Designing a nanobody against a hemerythrin-like protein

The target is a hemerythrin-like domain-containing protein from Bacteroidota.

Target sequence: MNRTPIRRHPSLVALSKDHHFGLLLCWKIRTGFNRGISPGRMQNYVQYYFSEHLFDHFAWEERMVFTLLDEQDPLIKKALSQHRKLRKLYNQLESKPEKCEVSLGLIEELLENHIRFEERELFNHIQEVCSEAALDKLGNEINNEHISFKDEWNDVFWDKKK

Starting nanobody, numbered sequentially along its chain: EVQLVESGGGLVQAGGSLRLSCAASGSTSSMDLSRWYRQAPGKQRELVASIFEGVNPRYVDSVKGRFTISRDNAENTLYLQMNSLKPEDTAVYYCWDYSEDGDDEVYWGQGTQVTVSS

This is the structural model for those sequences.
Amino acid sequence: MNRTPIRRHPSLVALSKDHHFGLLLCWKIRTGFNRGISPGRMQNYVQYYFSEHLFDHFAWEERMVFTLLDEQDPLIKKALSQHRKLRKLYNQLESKPEKCEVSLGLIEELLENHIRFEERELFNHIQEVCSEAALDKLGNEINNEHISFKDEWNDVFWDKKK
Amino acid sequence: EVQLVESGGGLVQAGGSLRLSCAASGSTSSMDLSRWYRQAPGKQRELVASIFEGVNPRYVDSVKGRFTISRDNAENTLYLQMNSLKPEDTAVYYCWDYSEDGDDEVYWGQGTQVTVSS
């Protein structure tokens, strides 16, 4: 059963599309390390991505999605813990510049695992236990408020030609 | 605070197996993200495998299918099962741990020698 395709409920599709950009960020960081790209170039992009997109995505999830379940739900606690850890690692990019490479690697690995957890466990659980009315209400709020990420970054250090 | 002690290294024939262990000790558990690194003579230290919170292992391509990283949470011990060993796997193997315990600390073990003879 663990490989049966699961259709994402329409109310969560926009957030799952955001997760694709998060996985792409993880790939860009790995590619940057593999190419020996200076940590500062990768840090600048990570800070751009977090400030322009990821923090809003986290805030939206915390306000509108995680509140569909009991705050003591183990899946919600785990998601919130991972959000806190990612915020802390982001802050360390500036506060501990000598650890930039370590912080970037931890961000990449934690973010990818966090996205997998949300897609494979948390969102699947929400789809299974929440009422259709609650999910429809969520979908209407996403349609009215959610803004898709537009990546306008110029230093494409992950591009093969660079 | 956290101390990492590797064991299980040694001399082994090509095609053989070894199991490395890394016991963590200290005032708090520190194995949120755990890794094995290795360093061959004259080379830079390289990542071999990682595991996050006891799940989702990753491997460098050269060891995929031959090495297995795992963690025993009850014993606070990280493992690297190494099968189908090759002379190219000869190196000092280091365990590595990152724990967010309020202080984002990185810990290294002292290393254990693995020598694979042809």

Every structure and every effect on binding described here was predicted by computation rather than measured.

The first change was R58G, in the binder's CDR2. The arginine formed salt bridges with the target's E108 and E112 and lay against E109, though it also sat near the positive R30. For this variant, the predicted affinity declined, and the starting sequence remained the working design. No reliable bound arrangement emerged, probably because glycine offered nothing to the acidic patch and made the backbone more flexible.

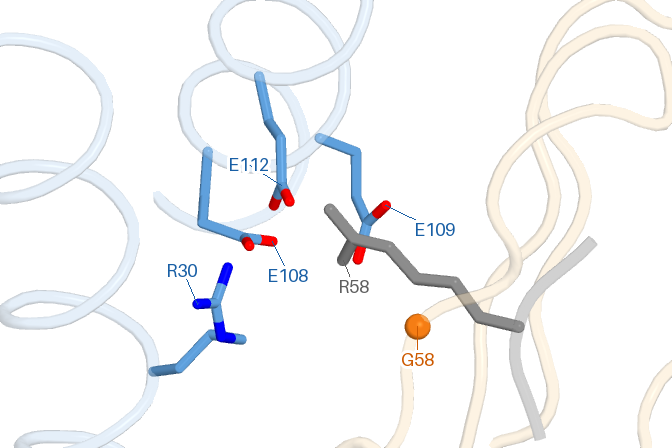
R58G near target R30, E108, E109 and E112, with the old side chain in gray, the new one in orange and target residues in blue. Each close-up shows one of several predicted models, with close polar atoms joined by dashes; the discussion ignores those that don't recur across predictions.

F52L, also in CDR2, replaced a phenylalanine resting against the target's L110 and N113. In sum, the prediction was for a neutral change, and it was not kept. Leucine touched the same residues, suggesting that a smaller hydrophobic group could stand in for the ring. New CDR3 salt bridges to the target's K96 and K99 brought no net benefit.

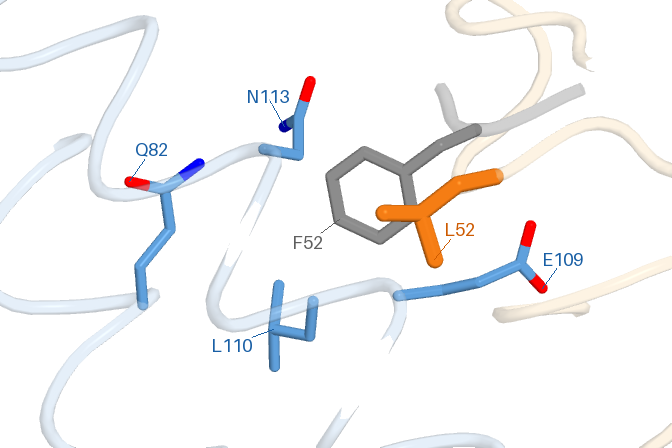
F52L beside target Q82, E109, L110 and N113.

D104L altered a CDR3 aspartate that had no lasting contact with the target. Introducing it raised the predicted affinity, and this variant became the working design. The binder shifted its position, with the leucine nestled against the target's K88, L89 and L106 and its backbone hydrogen-bonded to Q92. The gain probably came from covering a hydrophobic patch, formed by the target's leucines and the carbon chain of K88, that a charged aspartate could not use.

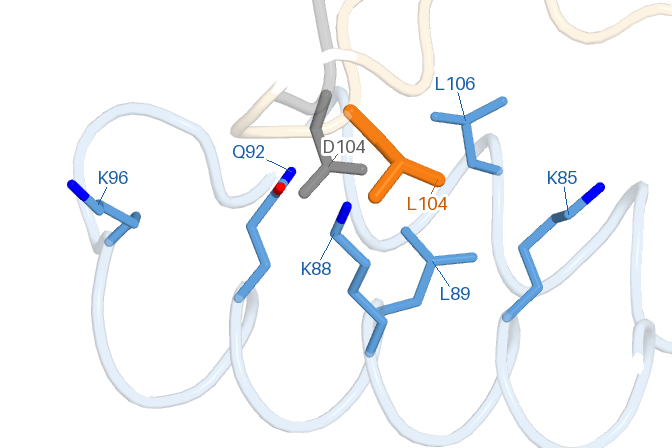
D104L among target K85, K88, L89, Q92, K96 and L106.

F52Q changed the CDR2 phenylalanine, which now lay against the target's Q82 and N113. This variant was expected to bind about as strongly as the working design and was set aside. Glutamine hydrogen-bonded to the target's N113, while the binder's R58 lost its salt bridge to target E112. As leucine had also been tolerated, the site seemed to accept either polar or nonpolar contact.

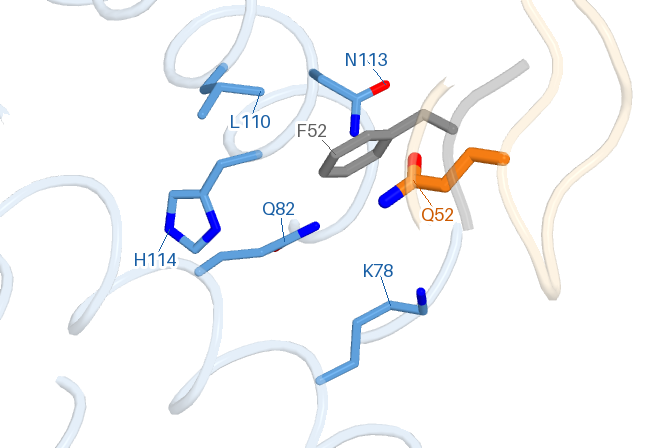
F52Q with target K78, Q82, L110, N113 and H114.

Y98L+L104P+E105V changed CDR3 in three places. Y98 touched the target's L106 and L110, L104 covered the hydrophobic patch, and E105 paired with the target's K99. With these changes, the predicted interaction was severely undermined, and the working design stayed. The binder could not be placed with confidence. Losing an aromatic ring, constraining the backbone with proline and removing a charge could each have contributed.

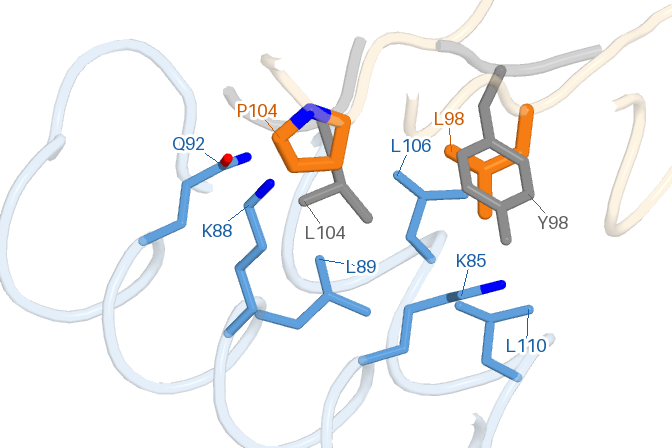
L104P and Y98L laid onto the earlier design's pose, with target K85, K88, L89, Q92, L106 and L110.

In R35K+F52Y+G54R, the original CDR1 arginine formed a salt bridge with the target's E109, F52 lay against Q82 and N113, and G54 only grazed K78, F117 and E121. Once these changes were introduced, the nanobody became a tighter binder in the prediction, and all three entered the working design. Lysine kept the salt bridge, tyrosine added a hydrogen bond to the target's Q82 while still touching N113, and R54 found no regular partner. The tyrosine hydroxyl offered a plausible explanation, but its effect was not isolated.

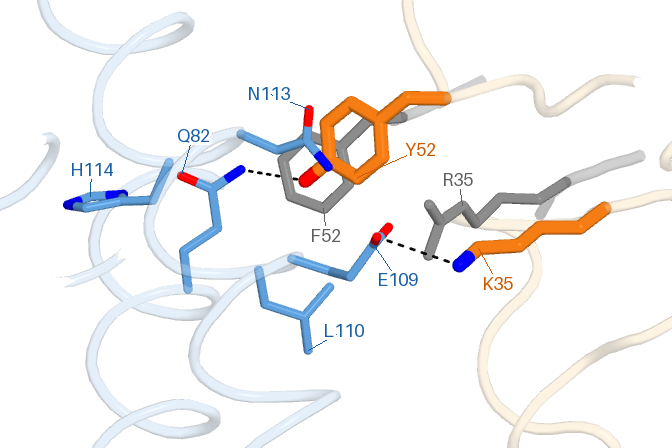
F52Y and R35K with target Q82, E109, L110, N113 and H114.

Y52R+R58K+L104Y replaced the tyrosine bonded to the target's Q82, an arginine now sitting near the target's like-charged R116, and the leucine on the hydrophobic patch. For this variant, the computed affinity fell sharply, and it was discarded. No dependable complex was predicted. Tyrosine may have been too bulky for the leucine's site, or arginine unsuited to position 52, but the causes could not be separated.

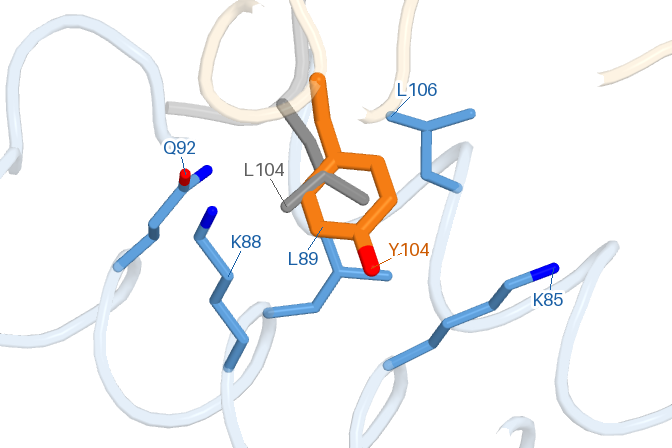
L104Y near target K85, K88, L89, Q92 and L106.

D32L removed a CDR1 aspartate that formed a salt bridge with the target's K85. The predicted result was a large setback, so the aspartate stayed. The variant had no well-defined position on the target. Leucine is close to aspartate in shape but cannot pair with a lysine's charge, which suggested that this salt bridge anchored the interface.

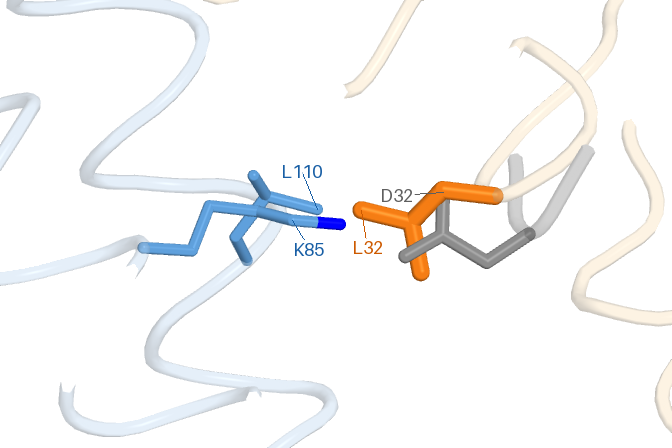
D32L laid onto the earlier design's pose, with target K85 and L110.

S30N+L33S+D101N combined changes in CDR1 and CDR3. Of the old residues, only L33 consistently touched the target, at E109 and L110. Introducing the set greatly lowered the predicted affinity, and it was not adopted. S33 hydrogen-bonded to the target's E109, N30 just brushed K85, and N101 remained unengaged. The binder's Y98 and E100 also lost polar contacts with target K85. Loss of the leucine's packing was a likely cause, though this variant alone could not establish it.

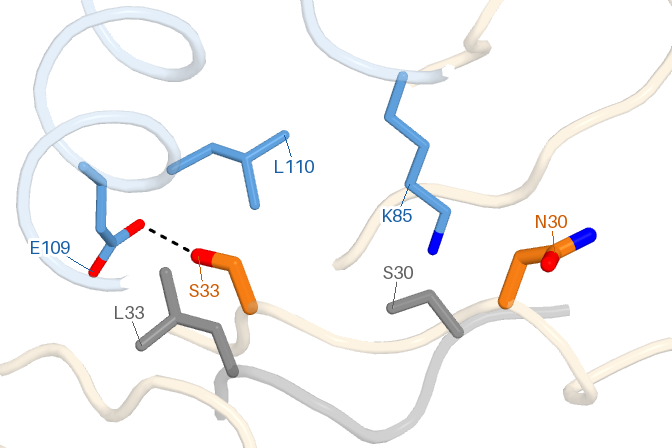
L33S and S30N with target K85, E109 and L110.

In S29D+D101N+G102D, neither S29 nor D101 had a stable partner, while the backbone of G102 hydrogen-bonded to the target's K88. This variant was predicted to bind far less strongly and was dropped. Its placement on the target was uncertain. Glycine permits backbone angles that other residues disfavor, so replacing it may have distorted CDR3, although the accompanying changes could also have mattered.

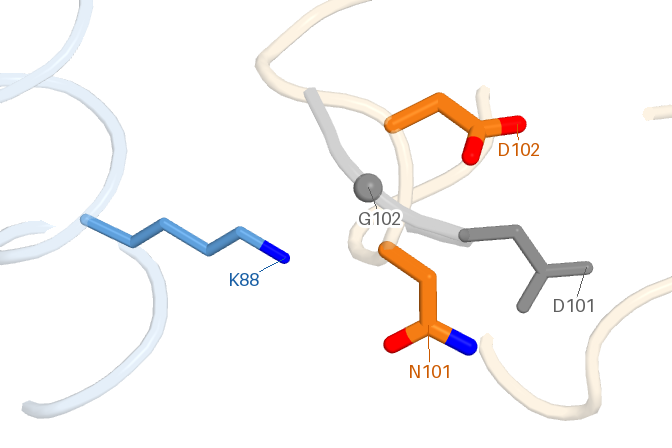
G102D and D101N laid onto the earlier design's pose, with target K88.

D32L+E100D+D101N changed both binder residues that formed salt bridges with the target's K85, along with the unengaged D101. E100 also bonded to the target's K88 through its backbone. Together, the changes badly undermined the modelled interaction, and none was kept. Again no trustworthy arrangement appeared. D32L had done similar damage alone, so little could be learned about the other two.

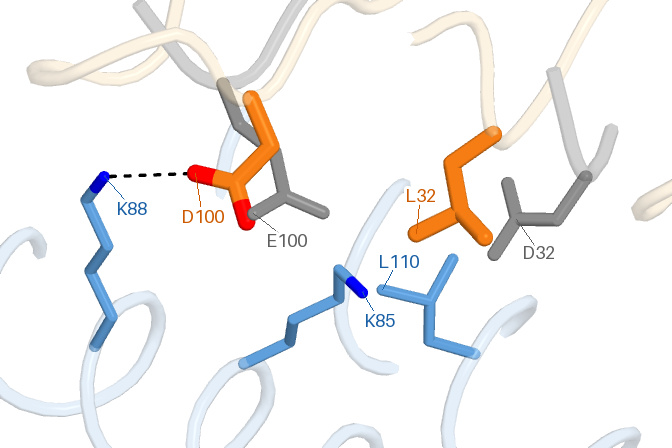
E100D and D32L with target K85, K88 and L110.

G102D was then made by itself, at the glycine whose backbone bonded to the target's K88. With it, the nanobody became a weaker binder in the prediction, and glycine was retained. The aspartate made no persistent contact, and the backbone bond disappeared, consistent with a loop shape that depended on glycine. The loss was smaller than for S29D+D101N+G102D, implying that one or both of the other changes had added to that decline.

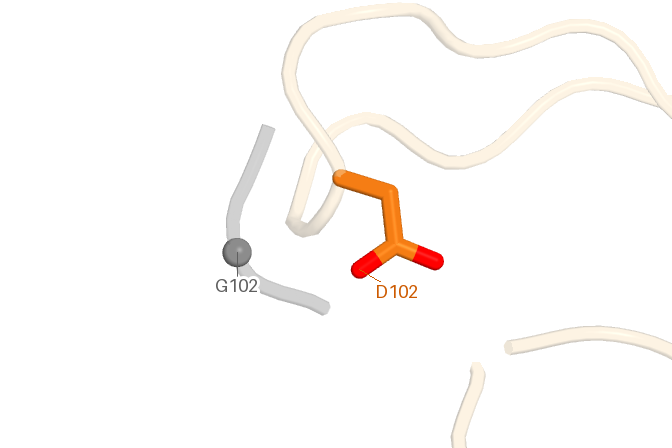
G102D with the old binder laid onto the new pose and no target residue close enough to be drawn.

K35R restored the original CDR1 residue in place of the lysine paired with the target's E109. The predicted affinity improved, and this variant became the working design. Arginine kept the salt bridge, while the binder's S50 and N56 regained hydrogen bonds to the target's E109 and N113, respectively. Its broad guanidinium group may have seated this region better. The result also suggested that the earlier gain had come from F52Y, G54R or both, despite R35K.

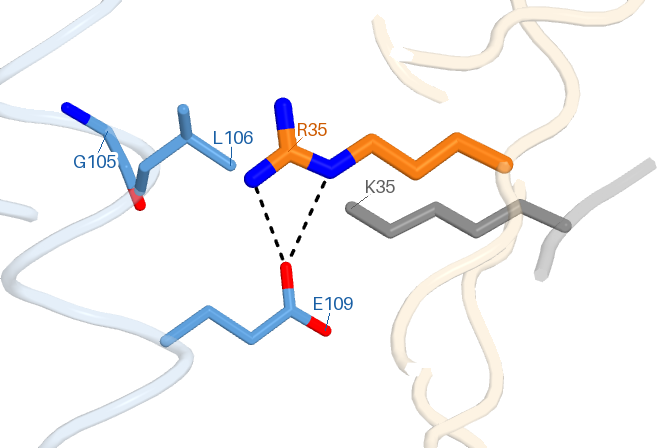
K35R beside target G105, L106 and E109.

L33S alone replaced the leucine lying against the target's E109 and L110. Overall, this was a major predicted setback, and leucine stayed. Serine hydrogen-bonded to the target's E109, but the binder's S50 and Y52 lost their bonds to target E109 and Q82. A small polar group apparently could not replace hydrophobic bulk here, which would also account for the decline of S30N+L33S+D101N.

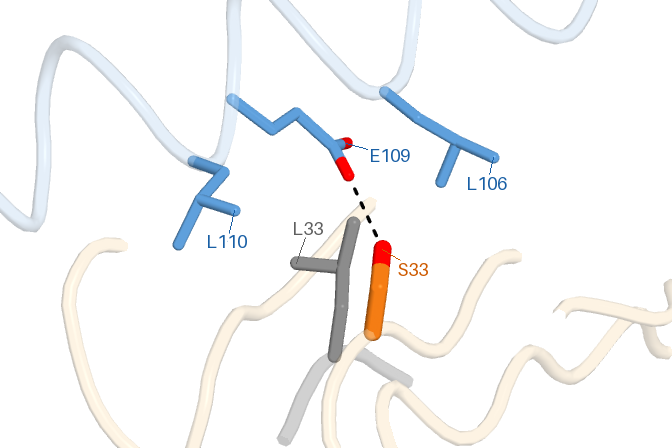
L33S with target L106, E109 and L110.

S29D+E100D+D103N changed the unengaged S29, the glutamate that lay along and paired with the target's K85, and an aspartate paired with the target's K96. Introducing these changes lowered the expected affinity, so the working design stood. D29 found no partner, the shorter D100 kept its salt bridge but lost its packing, and N103 only skimmed the target's K96 and K99. Reduced reach at position 100 or lost charge at 103 could have been responsible.

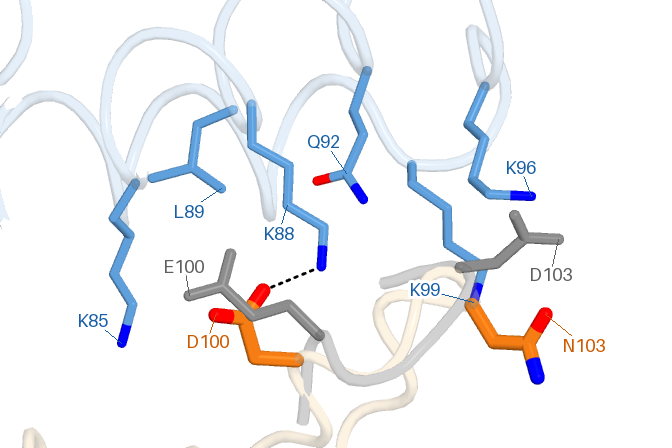
E100D and D103N with target K85, K88, L89, Q92, K96 and K99.

The best design overall was the one reached with K35R. It differed from the start by F52Y+G54R+D104L and was predicted to bind far better, with a confidently modelled interface.

Final sequence: EVQLVESGGGLVQAGGSLRLSCAASGSTSSMDLSRWYRQAPGKQRELVASIYERVNPRYVDSVKGRFTISRDNAENTLYLQMNSLKPEDTAVYYCWDYSEDGDLEVYWGQGTQVTVSS

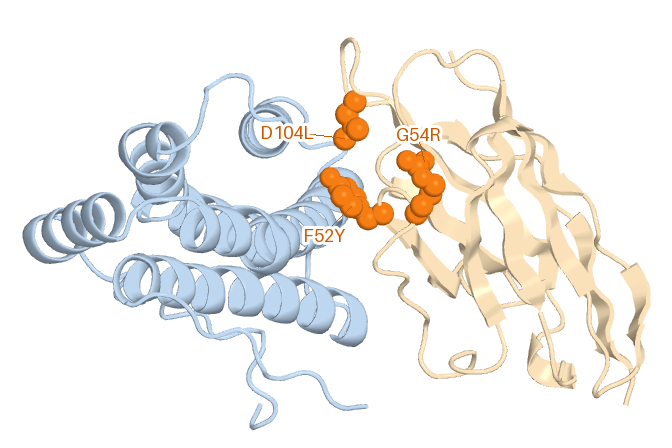
The final complex, with the target in pale blue, the binder in pale orange and the side chains that differ from the start as orange spheres.

For this target, the predictions favor hydrophobic packing flanked by matched charges. Leucine at binder position 33 covers the target's L110, while leucine at 104 joins W96 and Y98 around the target's L106. The target's lysines call for acidic partners, most clearly D32 for K85, with E100, D103 and E105 meeting K85, K96 and K99, respectively, in the final model. Its acidic patch of E108, E109 and E112 favors arginine at binder position 58 and arginine over lysine at 35. Position 52 is more tolerant, and tyrosine there reaches the target's Q82 and N113, although its benefit was never separated from that of R54. The predictions argue against removing the charge at binder position 32, putting a small polar residue at 33, stripping the side chain from 58, or replacing the glycine at 102 with aspartate.